# A nanobody interface on an ABM domain-containing protein

The surface that the binder covers on its target, an ABM domain-containing protein, combines helical segments, neighbouring strands and the loops between them. It offers nonpolar side chains, charged groups and exposed backbone. The binder is a 120-residue nanobody, and both chains are numbered sequentially, without an antibody numbering scheme.

Target sequence: MKFVQIIDFETERLDEMEQLLEGARQRMEGQEGGPTHRILLKDRDTPGRYLAVIEFESFEEAMRNNERPETSQMAEQLGALCTRAPRFVNCDLVDSRELK

Starting nanobody: QVQLVESGGGVVQPGRSLRLSCAASGFVIRVFDIGWYRQAPGKQRELVASINAEDGSTNYADSVKGRFTISRDNSKNTMYLQMNSLKPEDTAVYYCAKERLGSIPKKLYWGQGTQVTVSS

Predicted starting complex, target first:
């Protein structure tokens, strides 16, 4: 069962946030494990609020990735760019379907 | 790097007061939830008090309500625990703690702890 972490955050520094995410993607390029898909969403009704949807092949893969020191360091760097504490929701992927 | 440094512990007689400090670095205490925990000999670590960063609301363990007060000074990035009317049951190592962001499963950063001993 695939695993998804949702990150609900607010920032005035999206460009720096995107640089962090791109650096993390580049570090994992060509390696096994780690995130397999990411969606970044901007809330249309709350300025400065975003949702990142990070997919992993399994909960076990997400735990392995999370145990890497660089993952914790990046999460704290992300938090430092936020105007409030980011919220993390750990989810199992129950269903995903192509509708068109 | 997240660091949490507790201070202010000591040996005091029952009924006396102590004020604990937790100096935080590597994150902004105003933005993130932070709390005090304690561990008595032979017991599990328990939550004592916490502050919600967004609205400043506080939460206390039943055993300390009315005696302990949690507060923070955002300009010094420091959290405090005022402990009044101390009892021998309050003897423990006191820790401040902050959630490790994005941890799977949920985990905390801990300080090194400060010893509080309440005895005659």
């Amino acid at each position: 069962m695939k695993f998804v972490q949702i990150i609900d955050f607010e920032t005035e520094r999206l460009d720096e946030m995107e640089q962090l995410l791109e650096g993390a993607r580049q570090r994992m390029e060509g390696q096994e494990g780690g995130p397999t898909h990411r969606i970044l969403l901007k809330d249309r009704d709350t300025p400065g609020r975003y949702l990142a949807v990070i997919e992993f092949e399994s909960f076990e893969e997400a735990m392995r990735n999370n145990e890497r020191p660089e993952t914790s360091q990046m999460a704290e760097q992300l938090g430092a760019l936020c105007t409030r504490a980011p919220r993390f929701v750990n989810c199992d992927l129950v269903d995903s379907r192509e509708l068109k | 790097q997240v660091q949490l440094v507790e201070s202010g512990g000591g040996v005091v007689q029952p009924g006396r007061s102590l004020r604990l400090s937790c100096a935080a670095s590597g994150f902004v205490i105003r933005v993130f939830d932070i709390g005090w925990y304690r561990q008595a000999p032979g017991k599990q670590r328990e939550l004592v008090a916490s502050i919600n960063a967004e609205d400043g609301s506080t939460n206390y363990a039943d055993s300390v309500k009315g005696r302990f007060t949690i507060s923070r000074d955002n300009s010094k990035n420091t959290m405090y625990l005022q402990m009044n009317s101390l009892k021998p049951e309050d003897t423990a190592v006191y820790y401040c703690a902050k959630e490790r962001l994005g941890s799977i499963p949920k985990k905390l950063y801990w300080g090194q702890g400060t010893q509080v001993t309440v005895s005659s």

All structures and effects described here are computed, not measured, with each outcome judged at the interface of a predicted complex.

Initially, the binder's CDR1 loop rests Val31 and Phe32 against target Gly79, Arg84 and Ala85, while Glu54 in CDR2 pairs with target Arg87. In CDR3, Lys98 forms a salt bridge with target Glu76, and Leu101 and Ile104 lie against largely nonpolar patches. Each mutant is made from, and compared with, the running best, beginning with this design.

(1) The CDR3 edits G102F and I104V have a strongly negative predicted effect. Beforehand, binder Gly102 hydrogen-bonds through its backbone to target Gln5 and Asn66, and binder Ile104 nestles among target Phe3, Phe59, Ala62, Met63 and Asn66. The mutant cannot be placed reliably. A phenyl ring may not fit where glycine lies so close, although the edits are not separated here.

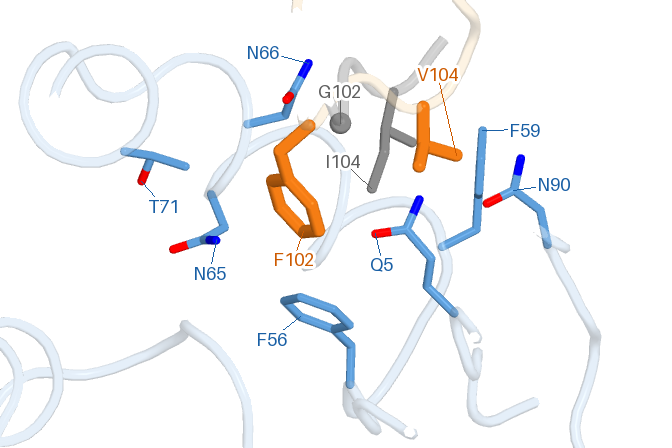
Binder edits G102F and I104V, with old side chains in gray, new ones in orange, and target residues including Gln5, Phe59 and Asn66 in blue. Here and below, any dashes link polar atoms that lie close in one sampled model; a bond that most other predictions lack is treated as absent in the text.

(2) With F32N in CDR1 and E54L in CDR2, predicted affinity increases. Binder Phe32 gives up its packing against target Gly79 and Ala85, and Glu54 its salt bridge to target Arg87, while their replacements only graze the surface. The gain may come from CDR1 resettling: binder Val28 now meets target Ala80, Arg30 bonds to the backbone of target Cys82, and Val31 reaches target Gly79 while losing its backbone bond to Ala85. Both edits are carried forward.

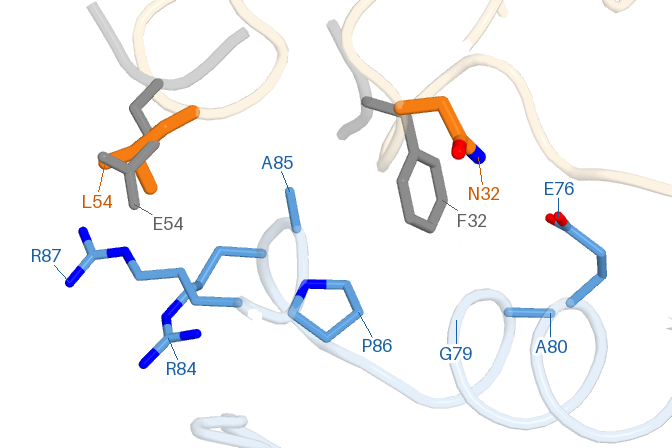
Binder edits F32N and E54L near target Glu76, Gly79, Ala85 and Arg87.

(3) The CDR3 mutant P105V is a better predicted binder. Valine lies against target Met63, as proline does, so the differences arise elsewhere. Binder Asn32 gains a hydrogen bond to target Glu76, binder Arg100 bonds to the backbone of target Asn66 and Arg68, and binder Leu101 loses its backbone bond to target Glu76. Removing the proline ring plausibly lets the loop settle more favorably. This mutant becomes the running best.

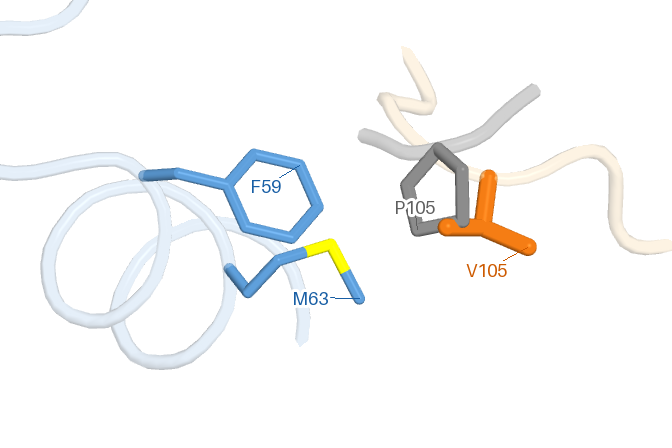
Binder edit P105V beside target Phe59 and Met63.

(4) K107Y, in CDR3, leaves predicted affinity about the same. The lysine only brushes target Glu67, and the tyrosine finds no lasting partner, suggesting that this peripheral charge contributes little. The edit is not kept.

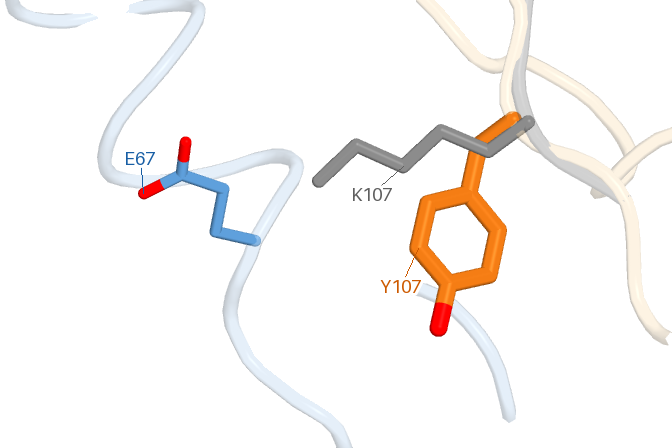
Binder edit K107Y with target Glu67.

(5) Together, R100N and L101W in CDR3 are predicted to be very harmful. The shorter asparagine loses arginine's hydrogen bonds to target Ser72 and the backbone of Asn66 and Arg68. Tryptophan retains leucine's partners and adds target Leu78 and Gly79, yet binder Gly102 loses its backbone bonds and Ile104 its packing against target Asn66. Broader contact at one position apparently cannot repay a disturbed polar network. Neither edit is retained.

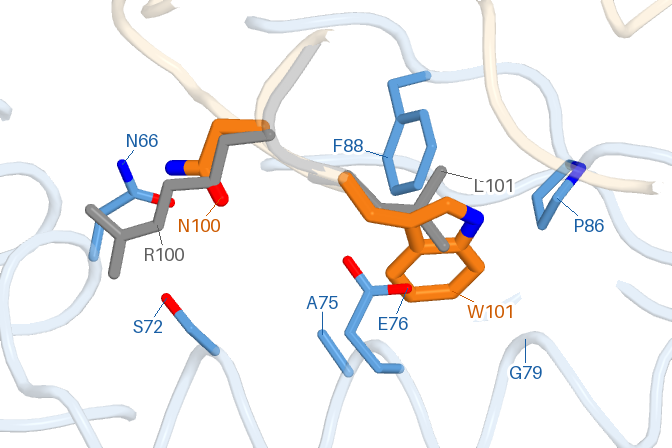
Binder edits R100N and L101W among target Asn66, Ser72, Glu76 and Phe88.

(6) With N32R in CDR1, predicted affinity decreases sharply. The hydrogen bond from binder Asn32 to target Glu76 is given up, and no dependable arrangement of the complex emerges. Arginine complements glutamate in charge, but it may be too long here, or may crowd binder Lys98, which already pairs with that carboxylate.

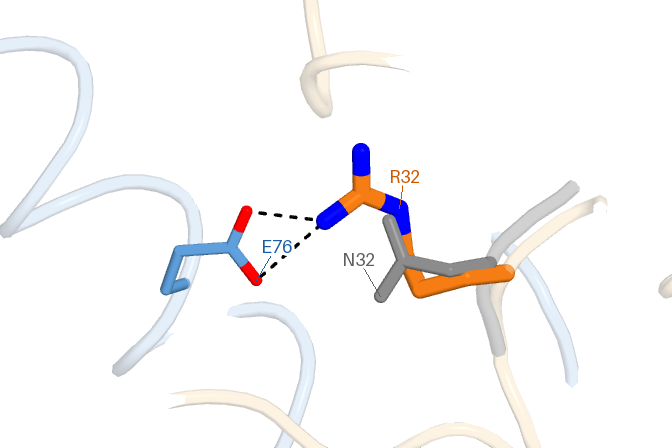
Binder edit N32R with target Glu76.

(7) F27L in CDR1 and I104D in CDR3 yield a much poorer predicted binder. In the running best, Phe27 leans on target Glu76 and Ile104 covers the patch around target Phe3, Phe59 and Met63. The mutant's placement is uncertain. Burying a carboxylate among nonpolar groups is usually costly and is a likely cause, though losing the aromatic ring may also matter.

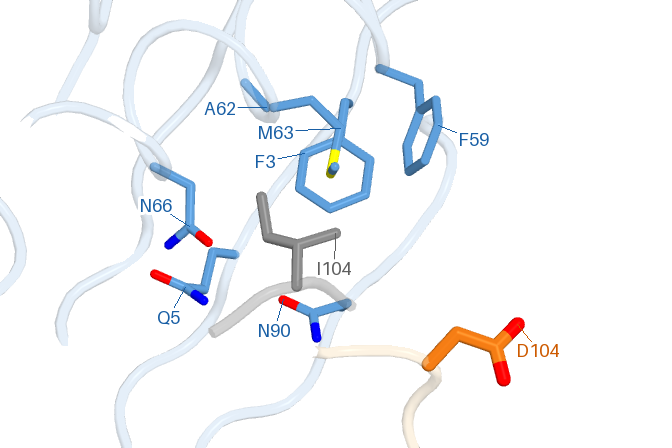
Binder edit I104D, overlaid on the earlier design's pose, near target Phe3, Phe59 and Met63.

(8) For F27N in CDR1 with G102L in CDR3, the predicted effect is strongly negative. The edits remove the ring beside target Glu76 and add bulk where the binder backbone bonds to target Gln5 and Asn66, and no convincing binding mode results. As in mutant 1, the site may have room only for glycine, but in each case a second edit clouds that inference.

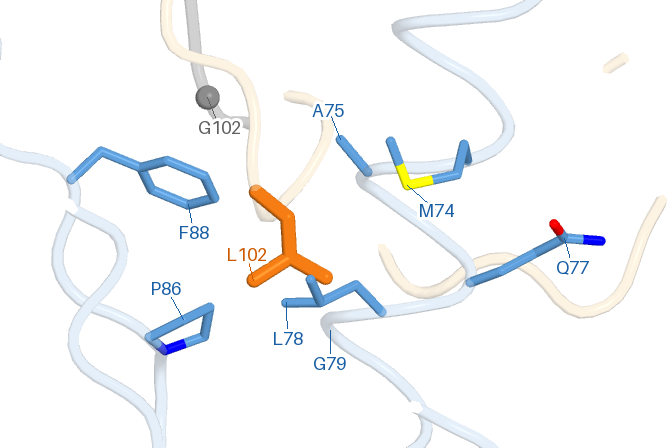
Binder edit G102L, overlaid on the earlier design's pose, with target Ala75, Leu78, Pro86 and Phe88.

(9) The CDR3 edits S103A and I104V are predicted to be harmless, though without benefit. Binder Ala103 gains a backbone bond to target Asn90, and Val104 keeps isoleucine's contacts except that with Asn90. Binder Val105 reaches target Phe59, while Arg100 releases the backbone of target Arg68. This tolerance of valine points to G102F as the likelier problem in mutant 1. The running best is unchanged.

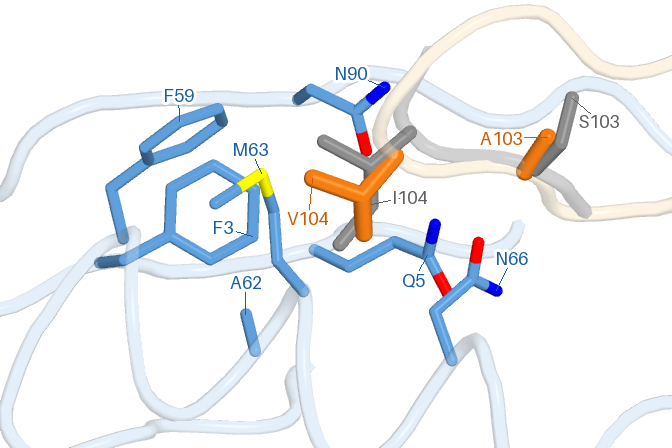
Binder edits S103A and I104V near target Phe59, Asn66 and Asn90.

(10) Combining R30Y and N32D in CDR1 greatly decreases predicted affinity. Tyrosine loses arginine's bond to the backbone of target Cys82, and aspartate loses asparagine's bond to target Glu76, possibly through charge repulsion. Binder Leu101 regains its backbone bond to that glutamate, but binder Arg100 and Tyr109 lose bonds to target Arg68 and Ser72, respectively. The disturbance thus appears to spread beyond CDR1.

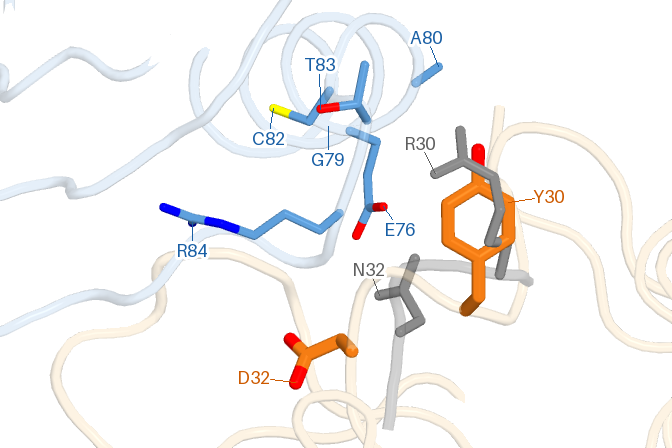
Binder edits R30Y and N32D near target Glu76, Ala80 and Cys82.

(11) L54I in CDR2 and I104L in CDR3 have an essentially neutral predicted effect. Binder position 54 shifts its packing from target Ala85 to Arg87, and binder Leu104 keeps the nonpolar patch and the backbone bond to target Asn66, though it no longer meets Asn90. Both sites seem to accept altered branching. The edits are not carried forward.

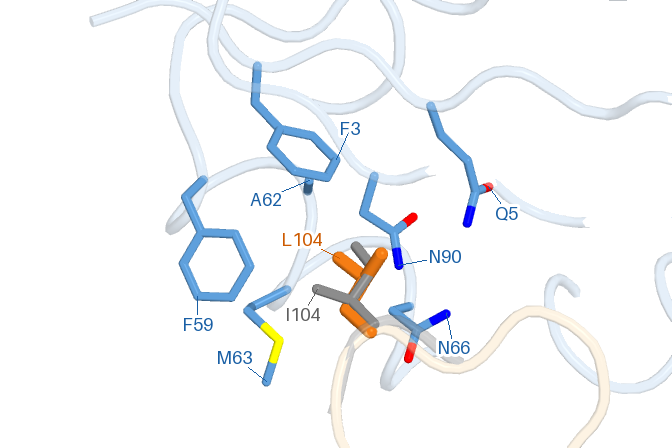
Binder edit I104L among target Phe3, Phe59, Met63 and Asn66.

(12) The CDR1 pair F27W and D33N is predicted to be helpful. Tryptophan rests on target Glu76, as phenylalanine does, and binder position 33 has no persistent target contact before or after. The contacts therefore do not explain the gain, which could reflect the broader ring or the removal of a negative charge. Both edits join the running best.

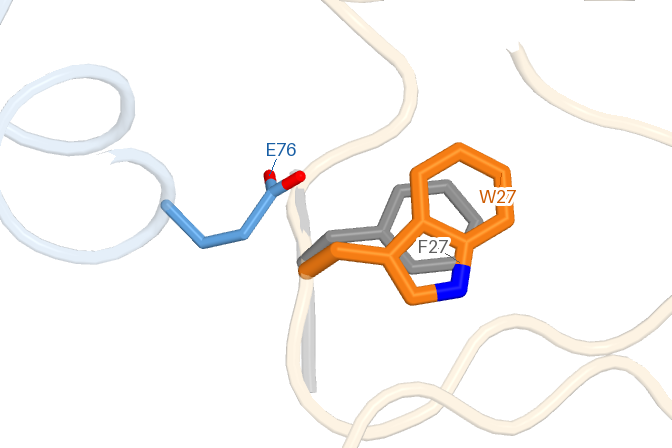
Binder edit F27W beside target Glu76.

(13) The mutant with W27L in CDR1 and K98M in CDR3 is a far poorer predicted binder. Both original residues engage target Glu76, one with its ring and the other through a salt bridge that neutral methionine cannot form. The complex has no well-defined pose, consistent with this glutamate serving as an anchor, although neither edit is isolated.

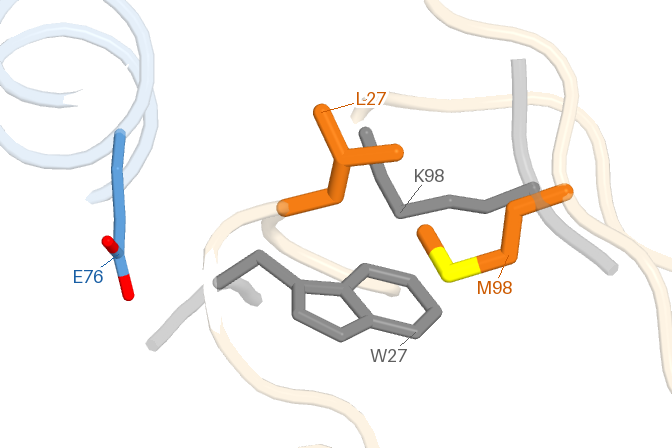
Binder edits W27L and K98M around target Glu76.

(14) With V28I in CDR1 and S103K in CDR3, the predicted effect is negative. Binder Ile28 preserves the contact with target Ala80. Binder Lys103 gains a backbone bond to target Asn90, while Ile104 loses its packing there. Mutant 9 makes the same exchange without penalty, so the contacts leave the decline unexplained; added bulk or charge may be responsible.

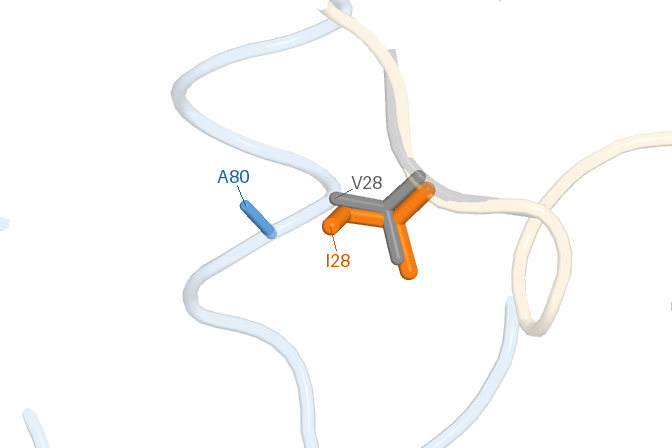
Binder edit V28I beside target Ala80.

(15) L101Y, in CDR3, is predicted to be highly harmful. Tyrosine keeps leucine's contacts with target Ala75, Glu76 and Phe88, adding Gly79, Pro86 and a backbone bond to Glu76. However, binder Trp27 and Asn32 disengage from that glutamate as Val2 moves against it, and binder Val31 slips from target Gly79 to Arg84. The larger side chain seems to gain its contacts by displacing CDR1.

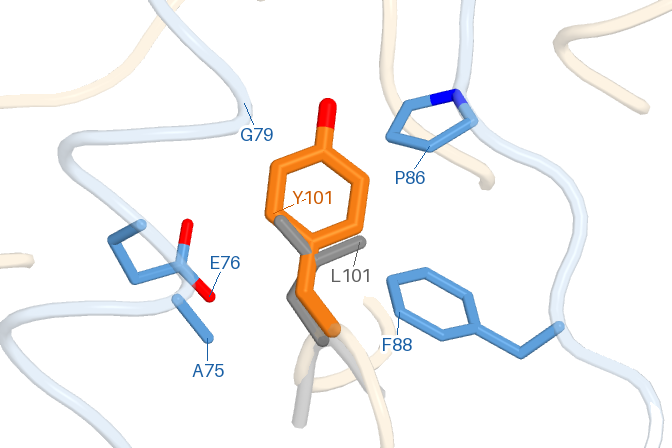
Binder edit L101Y among target Ala75, Glu76, Pro86 and Phe88.

(16) Predicted affinity decreases steeply with the CDR1 edits G26S and R30V. Binder Gly26 only skims target Glu76, whereas Arg30 bonds to the backbone of target Ala80 and Cys82. The mutant cannot be positioned with confidence. Valine's side chain cannot donate hydrogen bonds, and replacing glycine may also restrict the loop's shape.

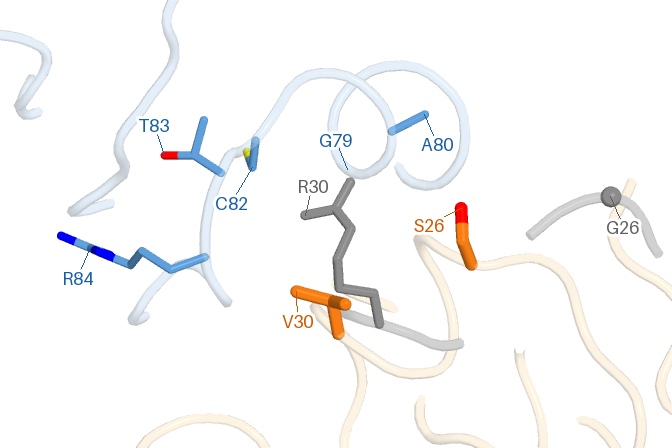
Binder edits G26S and R30V with target Gly79, Ala80 and Cys82.

(17) R100P and I104V, both in CDR3, produce a much poorer predicted binder. Proline abandons arginine's packing against target Glu67 and its bonds to the backbone of Asn66 and Arg68. Binder Val104 still covers its patch, and Ser103 gains a backbone bond to target Asn90. Since mutant 9 tolerates the same valine, R100P is the probable cause.

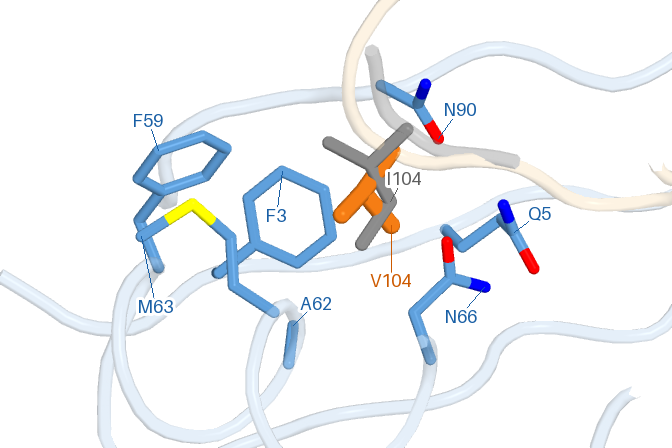
Binder edit I104V among target Phe3, Phe59, Ala62 and Met63.

(18) The CDR1 edit V31A makes little difference to predicted affinity. Alanine stays against target Gly79 but no longer reaches Ala85, suggesting that the latter contact is dispensable. The running best retains valine.

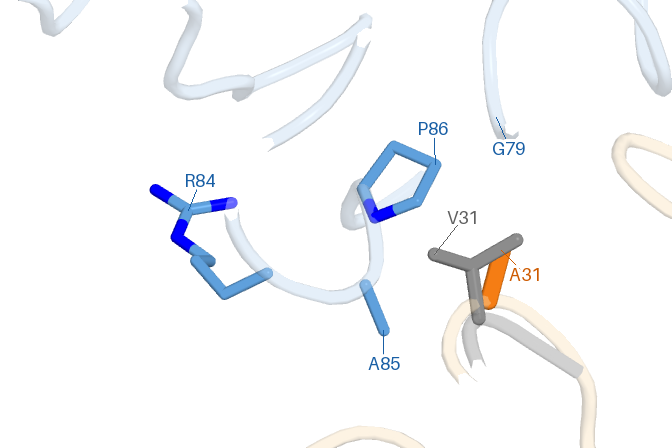
Binder edit V31A near target Gly79 and Ala85.

(19) W27F and N32Q in CDR1 have a large negative predicted effect. Glutamine still hydrogen-bonds to target Glu76, but phenylalanine scarcely reaches it, and binder Val2 and the Leu101 backbone engage it instead. Binder Arg100 also loses its hold on target Glu67 and Arg68. A smaller ring and a longer amide may together shift how the nanobody sits. Neither edit is kept.

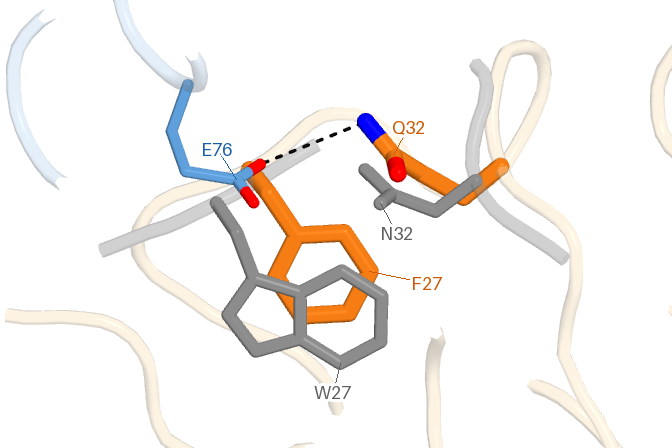
Binder edits W27F and N32Q around target Glu76.

The best design overall is mutant 12, which carries F27W, F32N, D33N, E54L and P105V. It is a far better predicted binder than the starting nanobody, although its interface is modelled with only moderate confidence.

Final nanobody: QVQLVESGGGVVQPGRSLRLSCAASGWVIRVNNIGWYRQAPGKQRELVASINALDGSTNYADSVKGRFTISRDNSKNTMYLQMNSLKPEDTAVYYCAKERLGSIVKKLYWGQGTQVTVSS

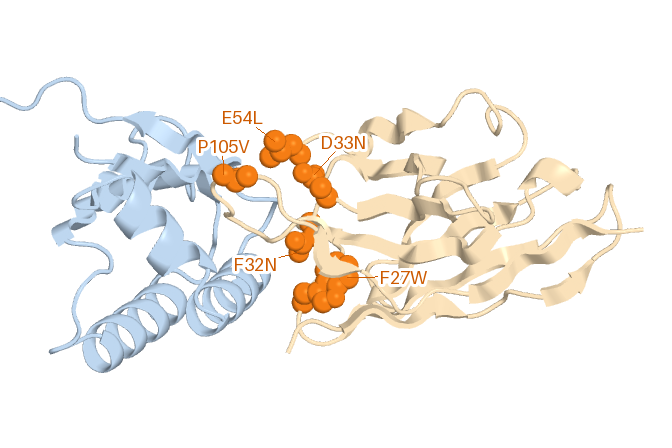
The final complex, with the target in pale blue, the binder in pale orange and side chains that differ from the start as orange spheres.

Against this target, the predictions favor a binder that surrounds target Glu76 with a broad aromatic ring at position 27, a short neutral amide at 32 and lysine at 98. They also favor arginines at binder positions 30 and 100, whose long side chains can reach exposed target backbone. In CDR3, the preferred arrangement has leucine at 101, glycine at 102 beside target Gln5 and Asn66, and an aliphatic residue at 104 against target Phe3, Phe59 and Met63. Isoleucine, leucine and valine all appear acceptable there, and valine is favored over proline at 105.

Binder positions 31, 54 and 107 tolerate some change. The predictions disfavor arginine at 32 and tyrosine at 101 and, less certainly because the evidence comes from paired edits, bulk at 102, tryptophan at 101 and negative charge at 32 or 104. Above all, they favor side chains that let CDR1 and CDR3 stay seated together over larger ones that add local contact at the expense of the surrounding hydrogen bonds.